# Nanobody substitutions at the interface with a CarD-like protein

The target was a CarD-like protein from Clostridia.

Target sequence: MKGSGKMFETGEYVVYGRTGICQVTGVTTMRVDGSSGEKLYYVLRPGGETDGKIFTPVEGGKQVLRGIITREEAERLIDEIPSIETLSIENEKFREDSYKKCIRTCECRDLLRIIKTIYVRKQARLSHGKKTTATDERYLKLAEDHLYSEFSMLLDIPKEHMADYIEQRVHQQKEAEEQVCAV

Starting nanobody, numbered sequentially along the chain: EVQLVESGGGVVQPGGSLRLSCAASGFTLSGMSLYWYRQAAGIERELIASISPSGYTNYVDSVKGRFTISRDNSENTMYLQMNSLRAEDTGLYYCAASMYLPGFWIPTEDYWGQGTLVTVSS

Predicted complex (target, then binder):
Amino acid sequence: MKGSGKMFETGEYVVYGRTGICQVTGVTTMRVDGSSGEKLYYVLRPGGETDGKIFTPVEGGKQVLRGIITREEAERLIDEIPSIETLSIENEKFREDSYKKCIRTCECRDLLRIIKTIYVRKQARLSHGKKTTATDERYLKLAEDHLYSEFSMLLDIPKEHMADYIEQRVHQQKEAEEQVCAV
Amino acid sequence: EVQLVESGGGVVQPGGSLRLSCAASGFTLSGMSLYWYRQAAGIERELIASISPSGYTNYVDSVKGRFTISRDNSENTMYLQMNSLRAEDTGLYYCAASMYLPGFWIPTEDYWGQGTLVTVSS
Repeated sequence: MKGSGKMFETGEYVVYGRTGICQVTGVTTMRVDGSSGEKLYYVLRPGGETDGKIFTPVEGGKQVLRGIITREEAERLIDEIPSIETLSIENEKFREDSYKKCIRTCECRDLLRIIKTIYVRKQARLSHGKKTTATDERYLKLAEDHLYSEFSMLLDIPKEHMADYIEQRVHQQKEAEEQVCAV
Repeated sequence: EVQLVESGGGVVQPGGSLRLSCAASGFTLSGMSLYWYRQAAGIERELIASISPSGYTNYVDSVKGRFTISRDNSENTMYLQMNSLRAEDTGLYYCAASMYLPGFWIPTEDYWGQGTLVTVSS
């Protein structure tokens, strides 16, 4: 996120805009045109398997740059899923814009809101014999890819099993809320 | 009628083994997530093991390495193999089945068994 005052260290994982998970591989100085001084830049390696490099300013960058959340935060978010409200879309012509705004925050809670919103819509459409829209499929895949990549790293659960894990945790939470009394 | 029925409980010495079964009648377990819960006297019921339709399993730390959950969709049955049993494993064991929906935060079906008693004593 913008201007936290704390620098990320080499080896740390961060979320960088729509690129998603990157690893900080270093910090370097670069001359900025029209400036008398050098400016600090992070060197990021996107998605663990590429040799690509991204240079982004330590301060004043245009893309979201945040640290990954903690394991505790991820588990708390999963436990809160039943209470996360779906997006409120008053006018269908603005649906895609609402998805875009939500995803561009790169926040896990907002990604969960989109995923939940789209699945609720898929179920409603299916119950009326309708197919999922291409827009919903695209944004669902994007949101799941980003969220599950971060959660997989934090929880040490393979991406392909993340949905199963989340379901199991939500089931456990629902049982706790219903409380079964011994009598 | 629709029901889940646990069986296989009993009295066993510490270090012993038991295999619990959970058979469904009136509905199919195929496509459902399956769970084993344990309830000791005076304590709230706790989830100890789960298995998804795809076979992904999860366990609480206290039973990891000792208990194994499995499913046999062709026999409409789930199992819990319990090895290296300890006195603290004593309790009433329940099976549960839940239907997964796309979006996995909106369950539609939830079935529970009546429980089978496991007593670990010398």

All structures and changes in binding described here were predicted, not measured.

## CDR3 and the edge of CDR2

The first variant combined Tyr100 to Trp with Pro102 to Ser in CDR3, and its predicted grip on the target tightened. Tyr100 had rested against target Glu167, whereas the tryptophan found no steady partner, and Ser102 only grazed target Tyr119, where the proline had packed. These local losses did not explain the gain. Elsewhere, binder Asp110 gained a hydrogen bond to target His171, while binder Arg45 left target Val180. Both substitutions entered the parent sequence.

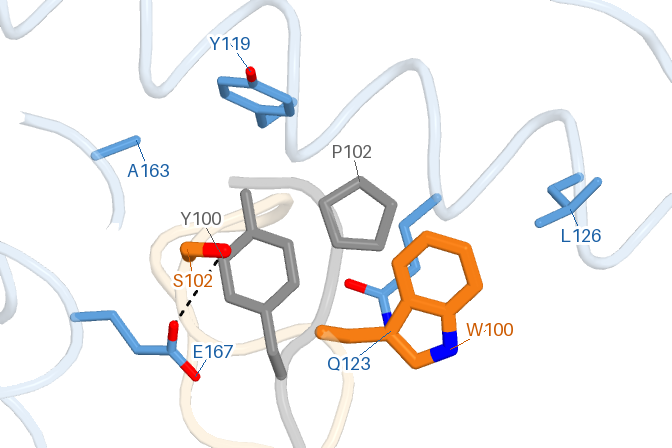
Tyr100 to Trp and Pro102 to Ser, with old side chains in gray, new ones in orange, and target residues, including Tyr119 and Glu167, in blue. Here and below, any dashes link polar atoms that lie close in one sampled model; only those that persist from model to model count as bonds in the text.

The Ser54 to Gly variant, in CDR2, was predicted to bind about as strongly as the parent sequence. The serine had only brushed target Asp164, so there was probably little to lose. Glycine made no steady contact, and binder Leu101 picked up target Leu126. The substitution was not kept.

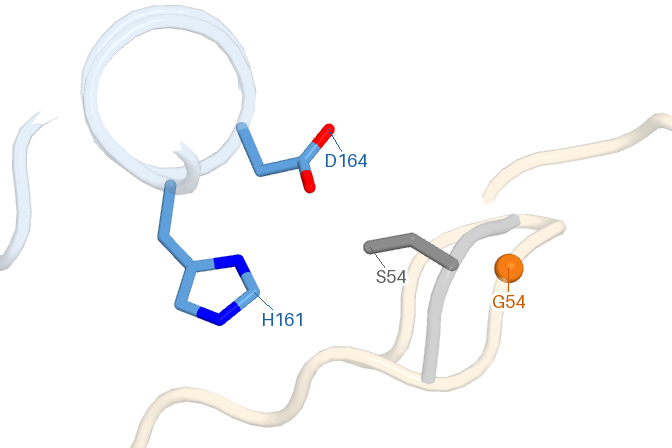
Ser54 to Gly beside target His161 and Asp164.

With Ser98 to Asp and Asp110 to Glu in CDR3, computed binding came out far weaker. Ser98 had lightly touched target His171, while Asp110 had hydrogen-bonded to that histidine and formed a salt bridge with target Lys174. The variant could not be placed reliably, although an added carboxylate at position 98 may have been unwelcome beside a target helix rich in acidic residues.

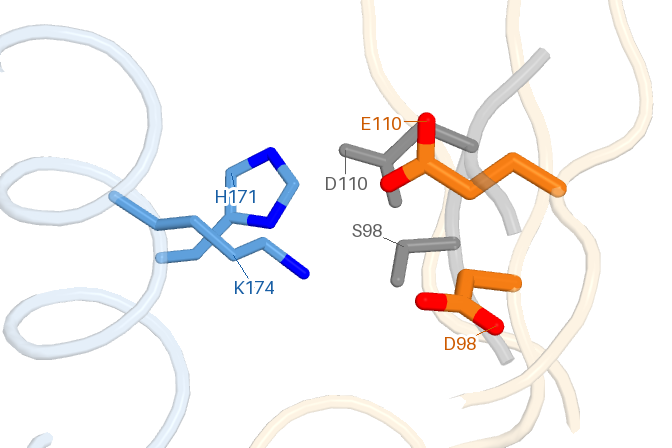
Ser98 to Asp and Asp110 to Glu near target His171 and Lys174.

## Aromatic positions across the loops

On changing Tyr35 to Val in CDR1, the modelled grip loosened sharply. The tyrosine had lain against target Gln168 and His171. No dependable complex emerged with valine, whose short, branched side chain presumably could not cover the same surface.

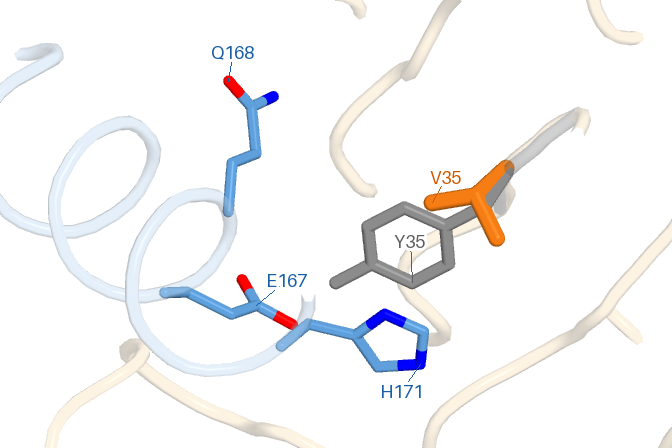
Tyr35 to Val, overlaid on the parent's pose, with target Glu167, Gln168 and His171.

A variant carrying Tyr56 to Phe and Asn58 to Arg in CDR2, with Leu101 to Arg and Phe104 to Tyr in CDR3, was predicted to bind more strongly and became the parent sequence. Phe56 kept the tyrosine's contacts with target His161 and Asp164, added Ile157, Tyr165 and Gln168, and made a backbone hydrogen bond to Gln168. Arg58 lay along target Tyr165 and Gln168, where asparagine had scarcely reached the glutamine.

Arg101 brushed target Gln123, whereas leucine had lacked a steady partner. Phe104 had only grazed target Tyr119, but Tyr104 packed against target Ala163, Ile166 and Glu167 and hydrogen-bonded to Tyr148. Binder Pro107 lost its packing against target Lys174. Broader packing plausibly drove the gain, though no single substitution could be credited.

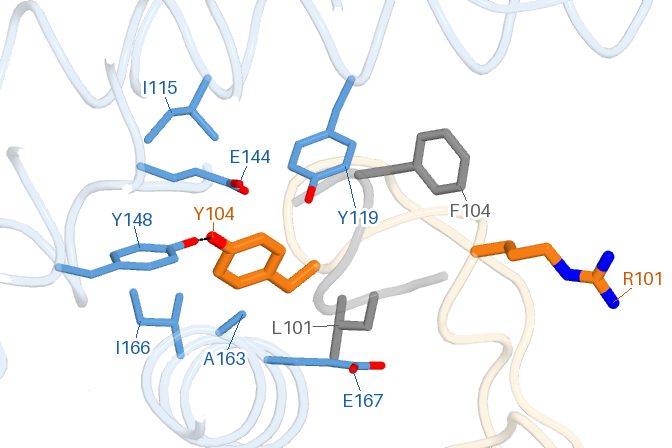
Phe104 to Tyr and Leu101 to Arg, with the old binder overlaid on the new pose, near target Tyr119, Tyr148, Ile166 and Glu167.

With Tyr35 to Arg, Ser50 to Leu, Trp100 to Arg and Ile106 to Trp, predicted binding came out far weaker. In the parent, Tyr35 and Ser50 had both engaged target Gln168, Trp100 had settled against target Glu167, and Ile106 had met target Tyr119, Val120 and Gln123. Without a trustworthy model of the variant, the loss could not be apportioned among the three loops involved.

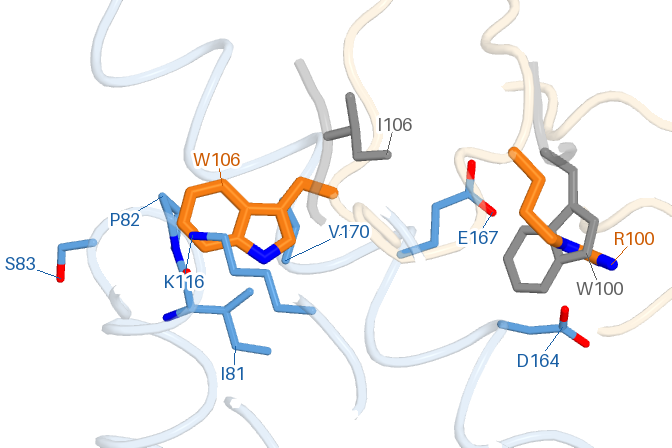
Trp100 to Arg and Ile106 to Trp, overlaid on the parent's pose, near target Ile81, Lys116, Asp164 and Glu167.

## Along CDR3 and the neighboring loops

The computed grip of the variant with Pro107 to Ile and Asp110 to Glu loosened. Like proline, Ile107 skimmed target Lys174, and it also brushed target His171, to which Glu110 preserved the hydrogen bond. Further along CDR3, Tyr104 lost target Tyr148 and Ile166, and binder Trp105 took over the Ile166 contact. Removing the rigid proline may have shifted the loop.

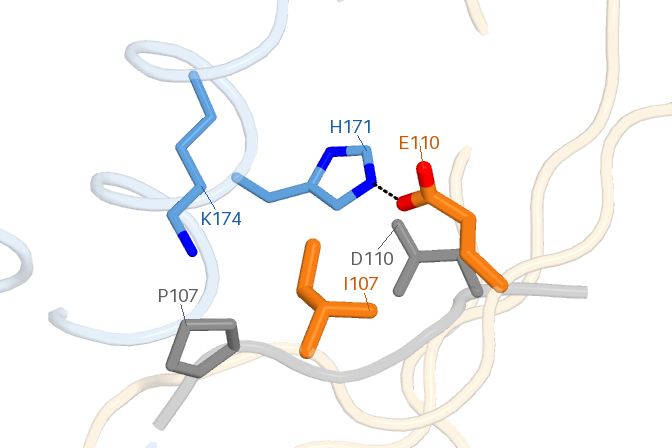
Pro107 to Ile and Asp110 to Glu beside target His171 and Lys174.

The Gly103 to Val variant was expected to bind far less strongly than the parent sequence. This CDR3 glycine had made no steady target contact, so lost contacts could not explain the result, and the variant had no reliable pose. Glycine permits backbone angles that valine resists, and the loop may have needed them.

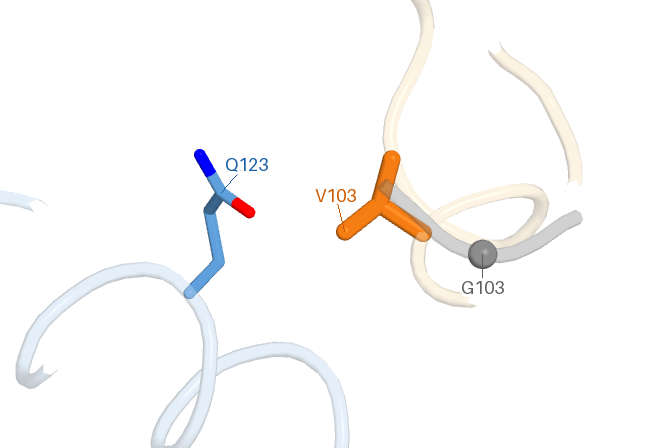
Gly103 to Val near target Gln123.

With Ser50 to Arg in CDR2 and Asp110 to Ile in CDR3, modelled binding came out much weaker. The original side chains had hydrogen-bonded to target Gln168 and His171, respectively. The new arrangement was uncertain, but arginine was probably too bulky for the serine's space, and an isoleucine side chain cannot form hydrogen bonds.

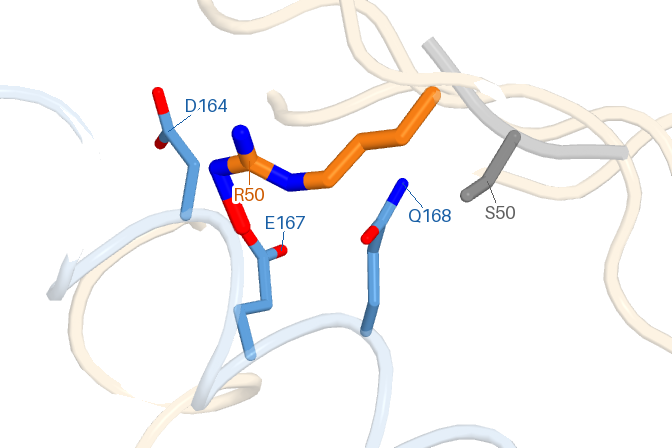
Ser50 to Arg with target Asp164, Glu167 and Gln168.

After Gly31 to Ser in CDR1 and Asp110 to Glu, the predicted grip neither tightened nor loosened appreciably, and the parent sequence stood. Position 31 had no steady partner before or after. Glu110 retained the bond to target His171 but approached the like charge of target Glu175. Its apparent tolerance here suggested that Asp98 and Ile107 had been the costlier substitutions in the earlier pairs.

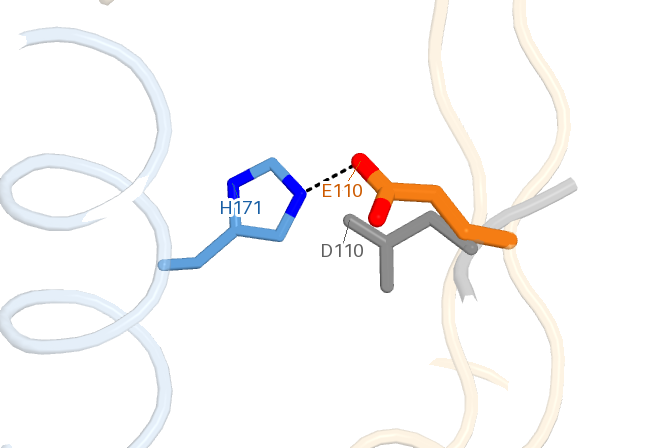
Asp110 to Glu beside target His171.

## The CDR2 and CDR3 surfaces

The variant with Arg58 to Asn, Trp100 to His, Arg101 to His and Pro107 to Ser was predicted to bind less strongly than the parent sequence. Asn58 gave up the arginine's packing against target Tyr165 and Gln168, merely grazing the latter, and Ser107 lost a faint contact with target Lys174. His101, like arginine, brushed target Gln123. His100 stayed against target Glu167 and added a hydrogen bond to Asp164, apparently too little to compensate.

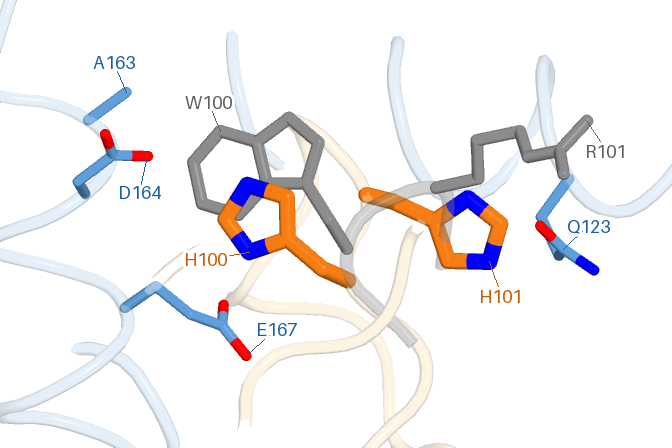
Trp100 to His and Arg101 to His near target Gln123, Asp164 and Glu167.

With Phe56 to Ser, computed binding came out far weaker. The phenylalanine had spanned target Ile157, His161, Asp164, Tyr165 and Gln168. Serine gave no convincing complex, most likely because a small polar side chain could not replace that broad aromatic surface.

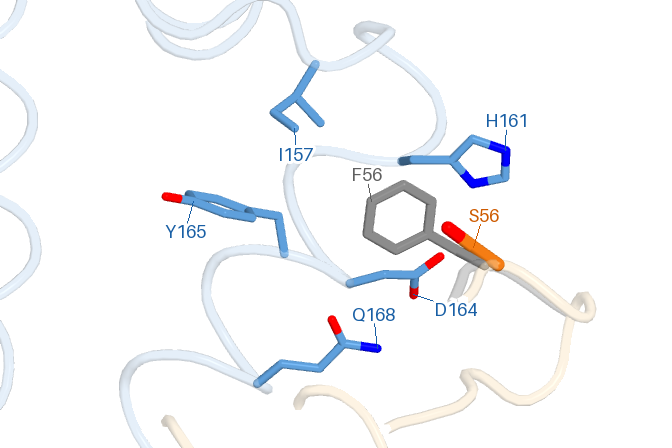
Phe56 to Ser, overlaid on the parent's pose, with target Ile157, His161, Tyr165 and Gln168.

For the variant combining Ser54 to Thr, Arg58 to Asn, Tyr104 to Arg and Trp105 to Val, the predicted grip loosened greatly. Thr54 lost the hydrogen bond to target Asp164, and Asn58 scarcely reached target Tyr165 and Gln168. Arg104 exchanged the tyrosine's packing and hydrogen bond for a glancing contact with target Glu167. Trp105 had covered target Ile81, Leu112, Ile115 and Lys116, whereas valine reached only Ile81. Binder Asp110 also neared the like charge of target Glu175. Uncovering the hydrophobic patch was probably one of several costs.

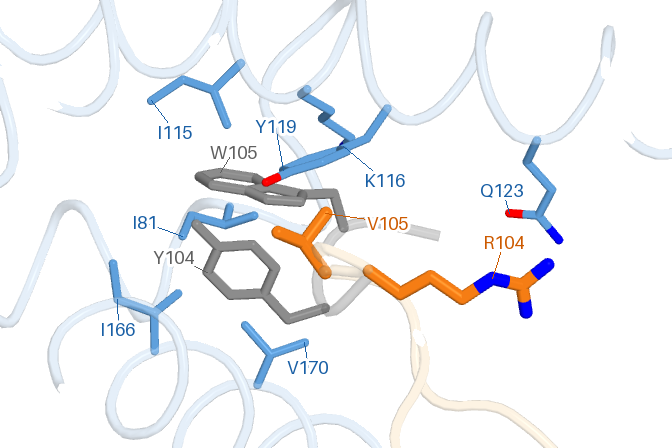
Tyr104 to Arg and Trp105 to Val among target Ile81, Ile115, Lys116 and Ile166.

A variant bearing Ser50 to Ala, Phe56 to Asn, Ser102 to Tyr and Tyr104 to Phe was expected to bind much less strongly than the parent sequence. It lacked the ring at position 56 and the hydroxyls at positions 50 and 104, where the parent had hydrogen-bonded to target Gln168 and Tyr148. It also added bulk where Ser102 had skimmed target Gln123. No pose was secure, though the result echoed the earlier loss of Phe56.

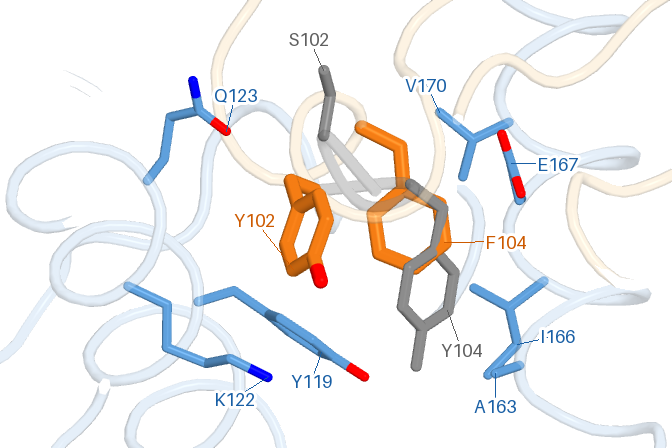
Ser102 to Tyr and Tyr104 to Phe near target Tyr119, Gln123 and Ile166.

## Around target Glu167 and Gln168

With Tyr35 to Ser, predicted binding came out far weaker. As with valine, removing the ring that had covered target Gln168 and His171 left no credible complex. A hydroxyl alone seemed insufficient, implying that the tyrosine's reach and flat surface mattered.

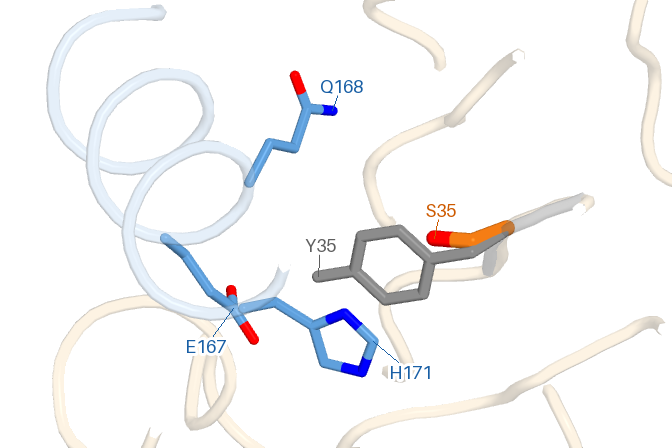
Tyr35 to Ser, overlaid on the parent's pose, with target Glu167, Gln168 and His171.

The modelled grip of the Trp100 to Arg variant tightened, and the substitution was kept. Tryptophan had simply rested against target Glu167. Arginine packed against target Ala163 and Glu167 and formed salt bridges with Asp164 and Glu167, suggesting that positive charge suited this acidic patch.

The rest of the interface also shifted. Binder Arg101 gained a backbone hydrogen bond to target Gln123, and binder Ser102 met target Lys122. Binder Tyr104 left target Tyr148 and Ile166 for Lys116, while binder Phe56 lost target Asp164. The earlier loss in a variant containing Arg100 had therefore probably arisen from its companion substitutions.

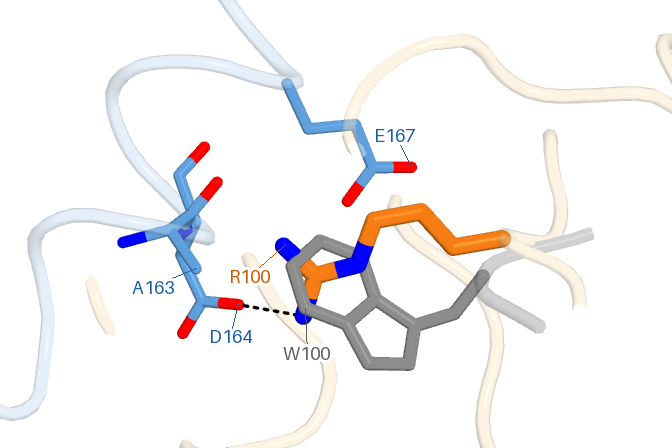
Trp100 to Arg with target Ala163, Asp164 and Glu167.

## The interface as a whole

The best design carried Tyr56 to Phe, Asn58 to Arg, Tyr100 to Arg, Leu101 to Arg, Pro102 to Ser and Phe104 to Tyr. It was predicted to bind far more strongly than the starting nanobody, and its interface was modelled with moderate confidence.

Final sequence: EVQLVESGGGVVQPGGSLRLSCAASGFTLSGMSLYWYRQAAGIERELIASISPSGFTRYVDSVKGRFTISRDNSENTMYLQMNSLRAEDTGLYYCAASMRRSGYWIPTEDYWGQGTLVTVSS

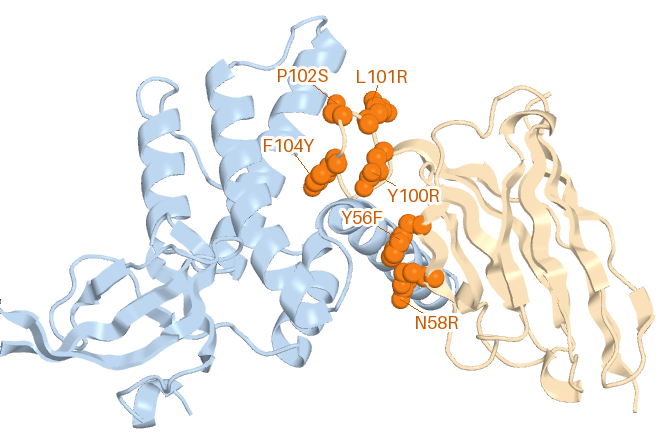
The final complex, with the target in pale blue, the binder in pale orange and substituted side chains as orange spheres.

The predictions favored a binder that covered the target helix from His161 to Glu175. Single substitutions gave the clearest support for aromatic rings at binder positions 35 and 56, arginine at 100 opposite the acidic patch, and glycine at 103. Combined substitutions suggested, less directly, arginine at 58, proline at 107, and tryptophan at 105 against target Ile81, Leu112 and Ile115. They also pointed to a small hydrogen-bonding residue at 50 for target Gln168 and a carboxylate at 110 for target His171. The changes to avoid were shrinking the aromatic side chains, replacing Gly103 with a branched residue and, more tentatively, adding bulk at 50 or negative charge at 98.